Client: The target is an archaeal cyclophilin TM1367-like domain-containing protein: MQIKIITDKFEFKAILDESQTAKAIYDSLPIKAKGFRWGGEIYFSIPIHVDYENPKEIVNKGDLAFWPQGDAFCIFFGKTPASLEKEIRPASAVNVFGRIEGSLDNLDLVKDGETISVERD

My starting design is an 83-residue minibinder: MEEIKKKILEELDKLEEEFEEEFERKGIKSPIKSKEKKAHADLFLIKVMKIRIITGMEEMTEKSVKKIKKKIEKLKKGLKELQ

A model of the two together, with the target as the first chain:
């Protein structure tokens, strides 16, 4: 399953895995929401809920994850306020459901309050 | 329901400020300790809850307001444990 994530200035392509989280999110597209920064994370609320699925407390650069506690779509690309050293650490455990393809450099240019659109690709 | 929404947002604003003050006071950086792990999750939940309510992603029904109030009470307990 392929998606695109559209911000004010950039477009990012991503591949979703075969998880129930990934399928539920894909089936709910398109989504439009305001995105916010939390260090090396961009997050936004989405209108679905999925329970924990193979939750991770540490993620990799470029991972897409769902945070069940607040129904948030999360894009990780660097250290967060919760990170120790070089790790990329969510606020708490998340369902990793995909990852960004290609360069991650422009993710750091996404600002608080930007409109984020997610579409099937 | 507009007045209930305003009051909820005011409570969340106050909780967020109090958590951030405790983070600063205690020098919390990493959630290695179980207390700090929960505090990071709690503060992030407050931020997400506010966004959902402000943007209209959270439907303000009697059922959702009850759930929000339950979450707020848990967050208040978490703040007391952090203090």
């Amino acid at each position: 399953m392929q998606i695109k994530i559209i911000t004010d200035k950039f477009e990012f392509k991503a591949i979703l895995d075969e998880s129930q989280t990934a399928k539920a999110i894909y089936d709910s597209l398109p989504i439009k929401a305001k995105g916010f920064r939390w260090g090396g994370e961009i997050y936004f609320s989405i209108p679905i809920h999925v329970d924990y699925e193979n939750p991770k407390e540490i993620v990799n650069k470029g991972d897409l994850a769902f945070w069940p506690q607040g129904d948030a779509f999360c894009i990780f690309f660097g250290k967060t306020p919760a990170s120790l050293e070089k790790e990329i650490r969510p606020a708490s455990a998340v369902n990793v459901f995909g990852r960004i393809e290609g360069s991650l450099d422009n993710l750091d240019l996404v600002k608080d309050g930007e409109t984020i659109s997610v579409e099937r690709d | 329901m507009e007045e209930i929404k305003k009051k909820i947002l005011e409570e969340l604003d106050k909780l967020e400020e109090e958590f951030e003050e405790e983070f600063e006071r205690k020098g919390i950086k990493s959630p290695i300790k179980s207390k700090e792990k929960k505090a990071h999750a709690d503060l992030f939940l407050i931020k997400v809850m506010k966004i959902r309510i402000i943007t209209g992603m959270e439907e303000m029904t009697e059922k959702s307001v009850k759930k929000i109030k339950k979450k707020i009470e848990k967050l208040k307990k978490g703040l007391k444990e952090l203090q």

Where does it sit?

Consultant: On strands bearing the target's aromatic F36, W38, Y43 and W67, and on loops around its P47 and A82. The binder presents its second helix and the loops on either side. Every structure and binding effect here is computed, not measured.

Client: If S30F were made in the binder, would binding suffer?

Consultant: Yes, predicted binding suffers. This loop serine rests against the target's L84. A phenyl ring may be too bulky there, but the variant cannot be placed reliably, so that is a guess. The start remains the working design.

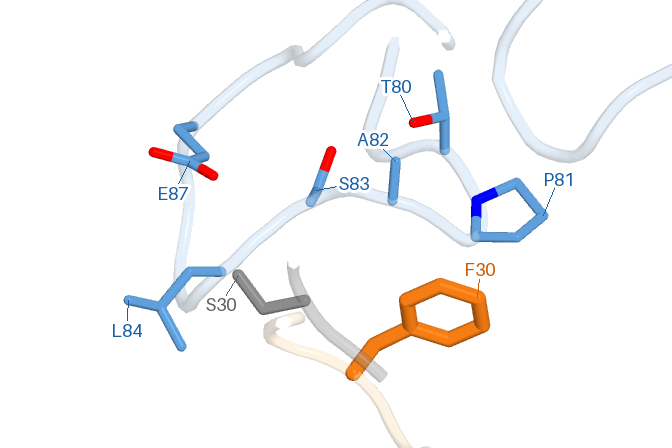
S30F overlaid on the earlier pose, with the old side chain gray, the new one orange and target residues including P81, A82 and L84 blue. In every panel, a dashed line is a polar contact in that particular model; the discussion ignores those that don't recur across predictions.

Client: Does K37L+V48L make the association less stable?

Consultant: No, it is predicted to become far more stable. On helix 2, position 37 trades a salt bridge with target E57 for packing against W38, A82 and A91. Binder L48 keeps valine's contacts with target Y43, W67 and G70, adds F36, F44, S45 and A72, and forms a backbone hydrogen bond to S45. The binder shifts, and its I32 pairs backbones with target P81. Better nonpolar filling probably helps, though neither mutation can be credited alone. Both enter the working design.

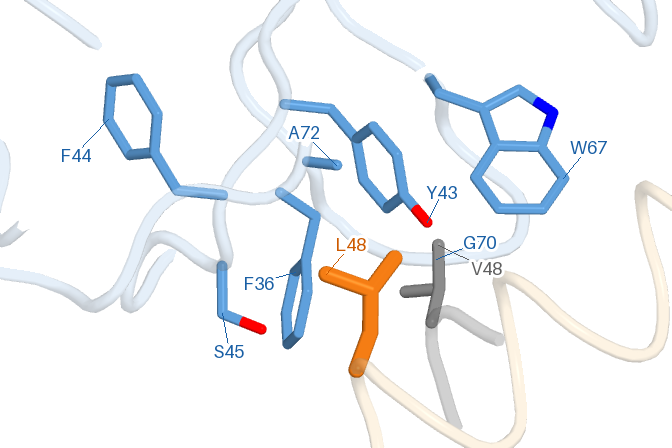
V48L among target Y43, F44, S45, W67 and A72.

Client: Suppose I51A is introduced next. What happens to binding?

Consultant: It is expected to improve. The helix 2 isoleucine touches target K34 and F36, while alanine reaches only F36. The contacts don't explain the gain, though alanine's preference for helices might. A51 is carried forward.

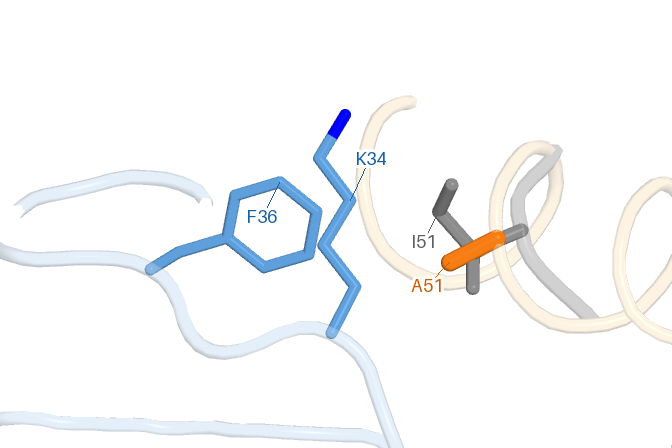
I51A beside target K34 and F36.

Client: Could I32L+L37V weaken the interaction?

Consultant: Unlikely; the prediction is a stronger one. Loop residue 32 keeps its packing and backbone hydrogen bond with target P81. The smaller V37 holds target A82 and A91 but leaves W38, which now hydrogen-bonds to binder H40. Valine may make room for that bond, but this step cannot separate the mutations. Both join the working design.

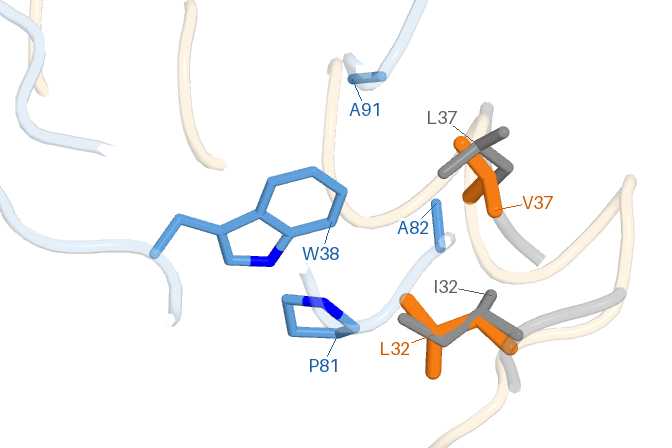
I32L+L37V with target W38, P81, A82 and A91.

Client: How would you rate A41L: helps, hurts or neutral?

Consultant: Neutral, as modelled. This helix 2 alanine touches target W67, and leucine also reaches A91 and S92. The extra contact brings no evident benefit, so A41 stays.

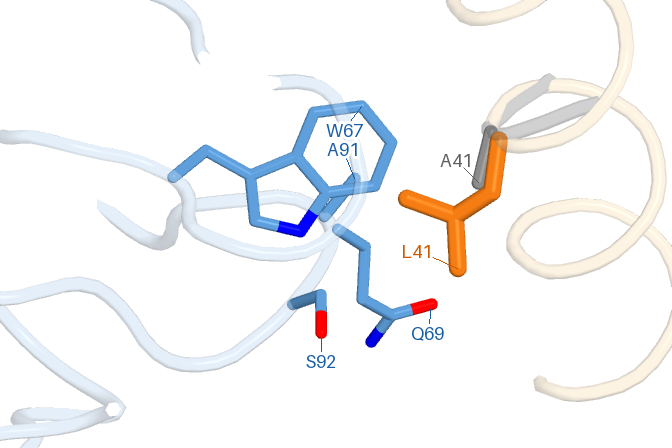
A41L near target W67, A91 and S92.

Client: What is the net effect of giving the working design L48I+M57K?

Consultant: A large predicted loss in binding. Isoleucine retains target Y43 and S45 but loses F44, W67, G70, A72 and the hydrogen bond. In the loop after helix 2, methionine lies against target S45, I46 and P47, whereas lysine instead bonds to the backbone of target K32. Both positions give up packing, so either could be responsible. Neither mutation is kept.

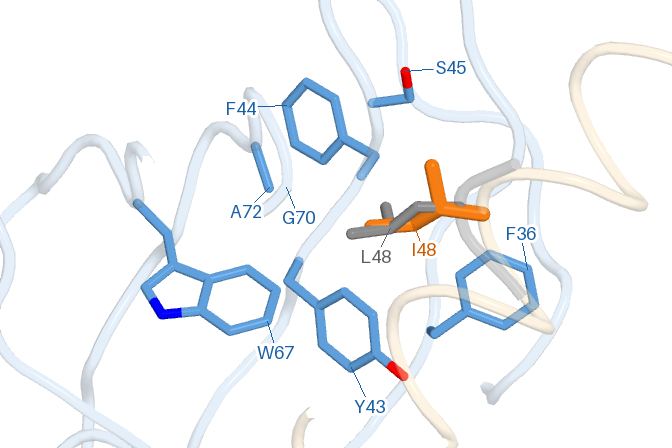
L48I amid target Y43, S45, W67 and A72.

Client: Would binding suffer with K47Q?

Consultant: No, it is predicted to hold steady. Either side chain at this helix 2 position leans on target F36. Glutamine adds a hydrogen bond to target Y43, and binder L48 regains F36. The new bond may merely replace one with water. K47 stays.

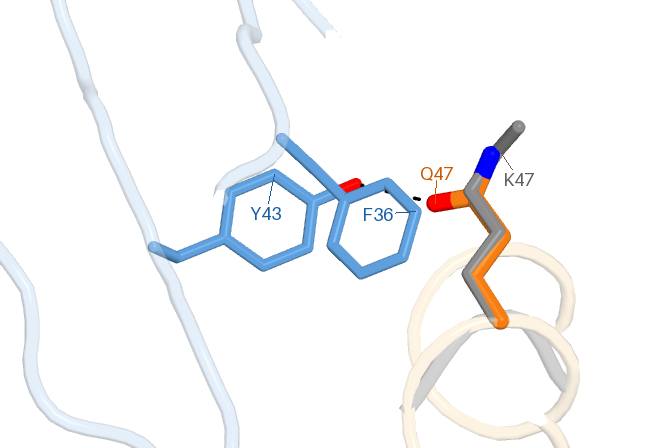
K47Q next to target F36 and Y43.

Client: Does H40W+L48I destabilize the association?

Consultant: Yes, the computed association is much less stable. On helix 2, tryptophan still meets target W38 but lacks histidine's hydrogen bond. Binder I48 touches only Y43 and W67 of leucine's pocket. Both losses plausibly matter, and the working design is unchanged.

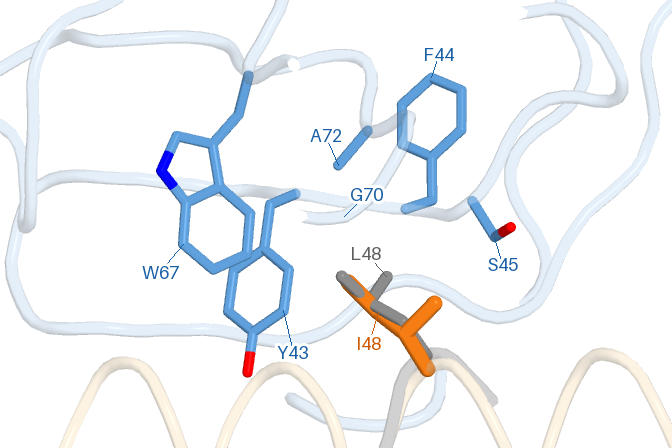
L48I facing target Y43, F44, S45 and W67.

Client: Suppose L48Y goes in. What happens?

Consultant: Predicted binding weakens sharply. No dependable arrangement emerges for this variant. Leucine fits among target Y43, W67 and A72, where a larger, rigid ring with a hydroxyl may be hard to accommodate. L48 stays.

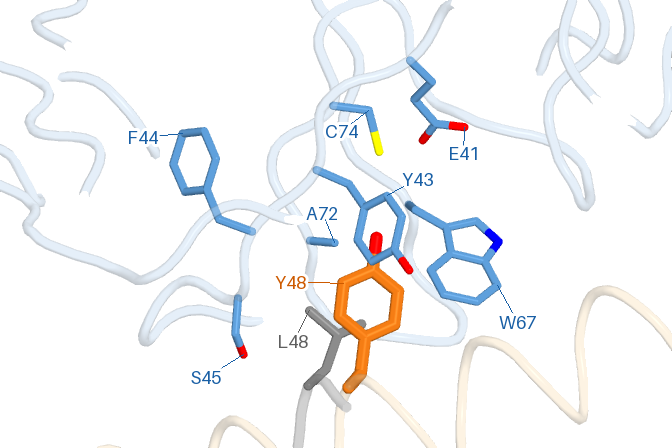
L48Y with target Y43, W67, A72 and C74.

Client: Could V37F+R52L weaken the interaction?

Consultant: Yes, it is expected to weaken greatly, and the variant's position is too uncertain to assign contacts. Phenylalanine might crowd target A82 and A91, where valine fits. Further along helix 2, leucine cannot reproduce the hydrogen bonds from R52 to target S45 and the G70 backbone. Neither is adopted.

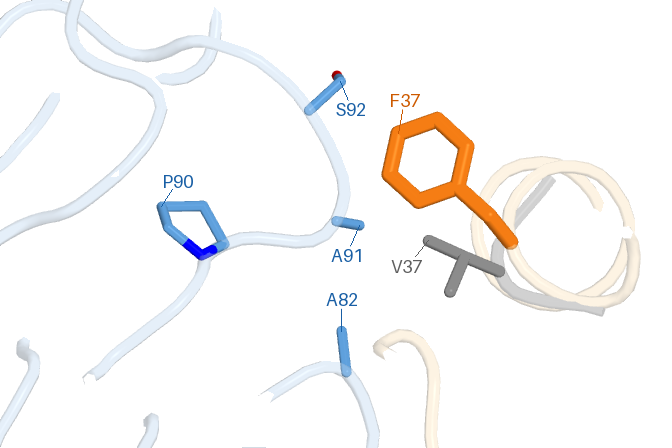
V37F overlaid on the earlier pose, near target A82, P90 and A91.

Client: Does F44I+L48F help, hurt or make no difference?

Consultant: It hurts predicted binding badly. The binder's F44, in the middle of helix 2, contacts target W38, Y43, W67 and A91; isoleucine loses A91 and offers no ring to those aromatics. Binder F48 keeps all of leucine's neighbors and adds target F36, but loses the backbone hydrogen bond to S45. Touching more residues need not mean fitting better. The pair is dropped.

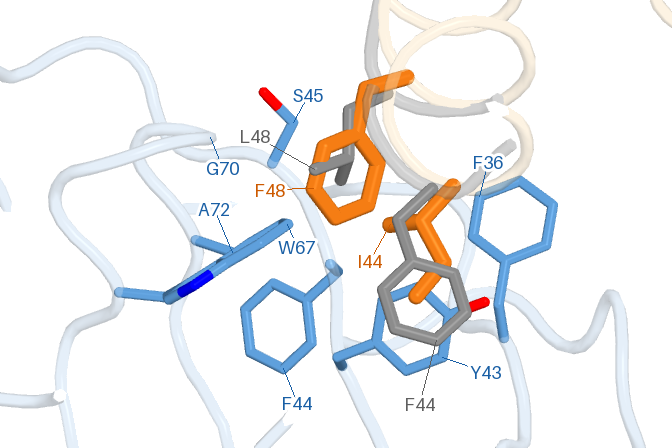
F44I+L48F against target F36, Y43, S45 and W67.

Client: What is the net effect of H40L+M57L?

Consultant: A large net loss in modelled binding. Binder L40 touches target W38 without a hydrogen bond, while L57 keeps methionine's partners. Elsewhere, binder L45 leaves target W67, and binder S30 gains a bond to the target's P81 backbone. Losing histidine's bond is a plausible cause, but a poorer fit at 57 cannot be excluded. H40 and M57 remain.

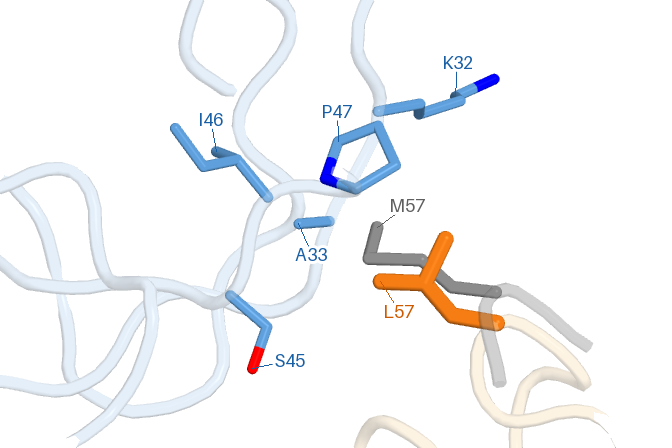
M57L beside target S45, I46 and P47.

Client: If V37I+F44D were made, would binding suffer?

Consultant: Yes, it is predicted to. Binder I37 keeps target A82 and A91. Aspartate at 44 hydrogen-bonds to target Y43 but loses W38 and A91, and binder L45 comes off W67. Burying a charge among aromatic rings is probably costly, although this step doesn't isolate it. Neither mutation is retained.

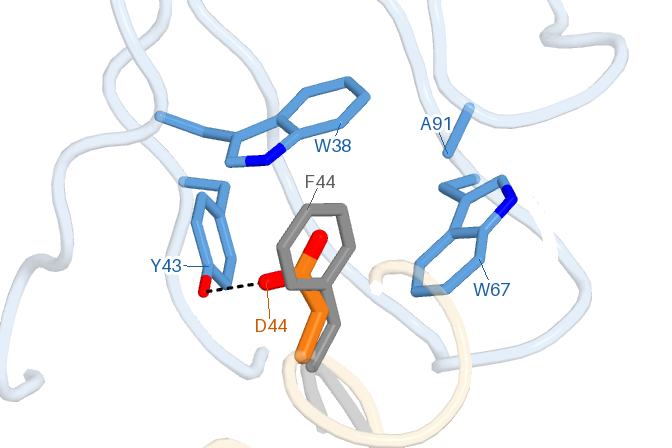
F44D among target W38, Y43, W67 and A91.

Client: Is the association less stable with P31T+F44V?

Consultant: Yes, far less, by prediction. The binder's loop proline rests on target L84, while threonine finds no lasting partner, and V44 falls short of target A91. The binder also loses its hydrogen bonds from L32 to P81 and from H40 to W38, along with L45's contact with W67. That suggests a general loosening, and the working design stands.

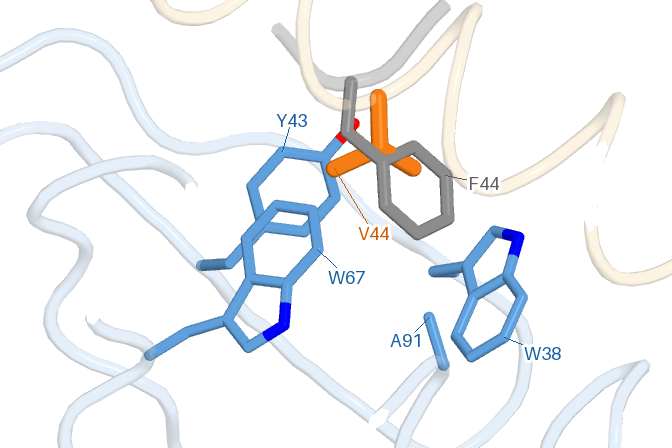
F44V with target W38, Y43, W67 and A91.

Client: Suppose the binder carries L32E+R52K. How does it fare?

Consultant: Binding is expected to fall steeply. Glutamate at 32 loses both the packing and the backbone bond with target P81. Lysine at 52 still touches target S45 and forms a salt bridge with D71, but lacks arginine's hydrogen bonds. The new charge pair apparently cannot offset the combined losses, so both are left out.

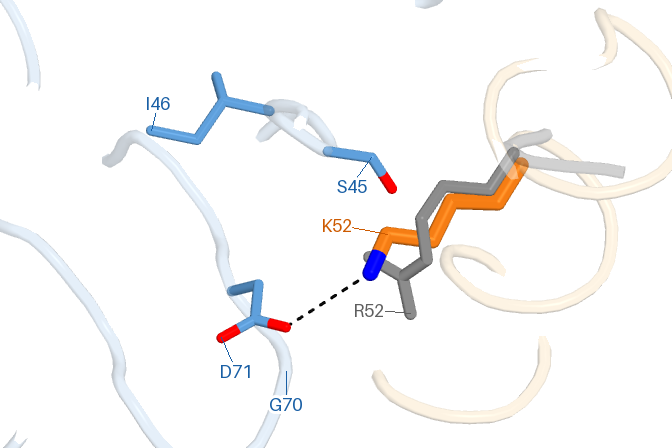
R52K near target S45, G70 and D71.

Client: Could K47I+M57E make the interaction weaker?

Consultant: Yes, the modelled interaction weakens. Binder I47 still meets target F36, but E57 keeps only P47 of methionine's partners, and binder L48 loses its bond to target S45. A carboxylate probably suits that patch less than a flexible nonpolar chain does. Neither is carried forward.

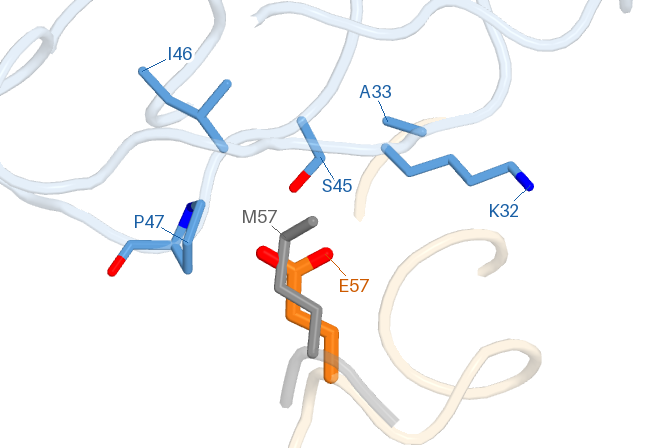
M57E alongside target S45, I46 and P47.

Client: Rate L48I alone: helps, hurts or neutral?

Consultant: It hurts predicted binding severely. Isoleucine keeps target Y43, S45 and W67 but loses F44, G70, A72 and the backbone hydrogen bond. The two residues are isomers, so shape is the likely issue: isoleucine branches closer to the backbone. This mutation could account for the losses in both earlier pairs containing it, leaving the separate effects of M57K and H40W unknown. L48 stays.

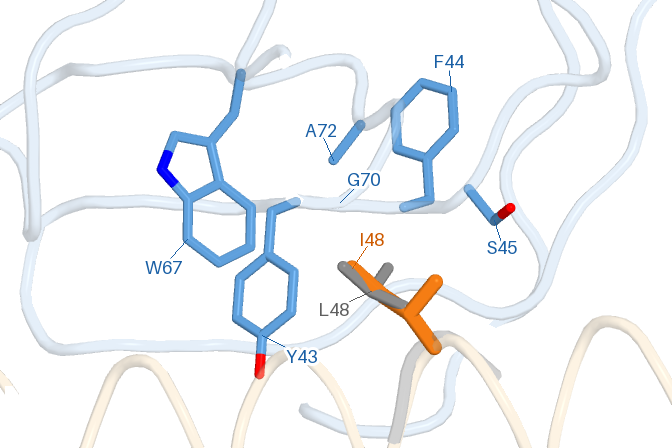
L48I with target Y43, F44, S45, W67, G70 and A72.

Client: Which design ranks best overall?

Consultant: The one carrying I32L+K37V+V48L+I51A, predicted to bind far better than the start, with a confidently modelled interface: MEEIKKKILEELDKLEEEFEEEFERKGIKSPLKSKEVKAHADLFLIKLMKARIITGMEEMTEKSVKKIKKKIEKLKKGLKELQ

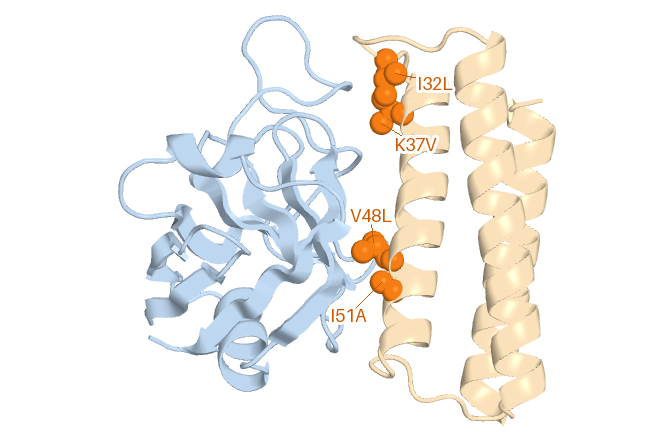
The final complex, with the target pale blue, the binder pale orange and side chains that differ from the start as orange spheres.

Client: So what does this target want from a binder?

Consultant: The predictions most clearly favor leucine at binder position 48, seated among target Y43, W67 and A72. They also prefer alanine to isoleucine at 51, and tolerate leucine at 41 or glutamine at 47 without gain.

The other preferences come from paired mutations and are less certain. On the binder's helix, they point to a compact nonpolar V37, an aromatic F44, and hydrogen bonding from H40 and R52. In its loops, they favor P31 and L32 against target L84 and P81, and M57 along target S45 to P47.

In the binder, the predictions argue against isoleucine or tyrosine at 48 and phenylalanine at 30, and more tentatively against a ring at 37, a smaller side chain at 44, or charge at 32, 44 or 57.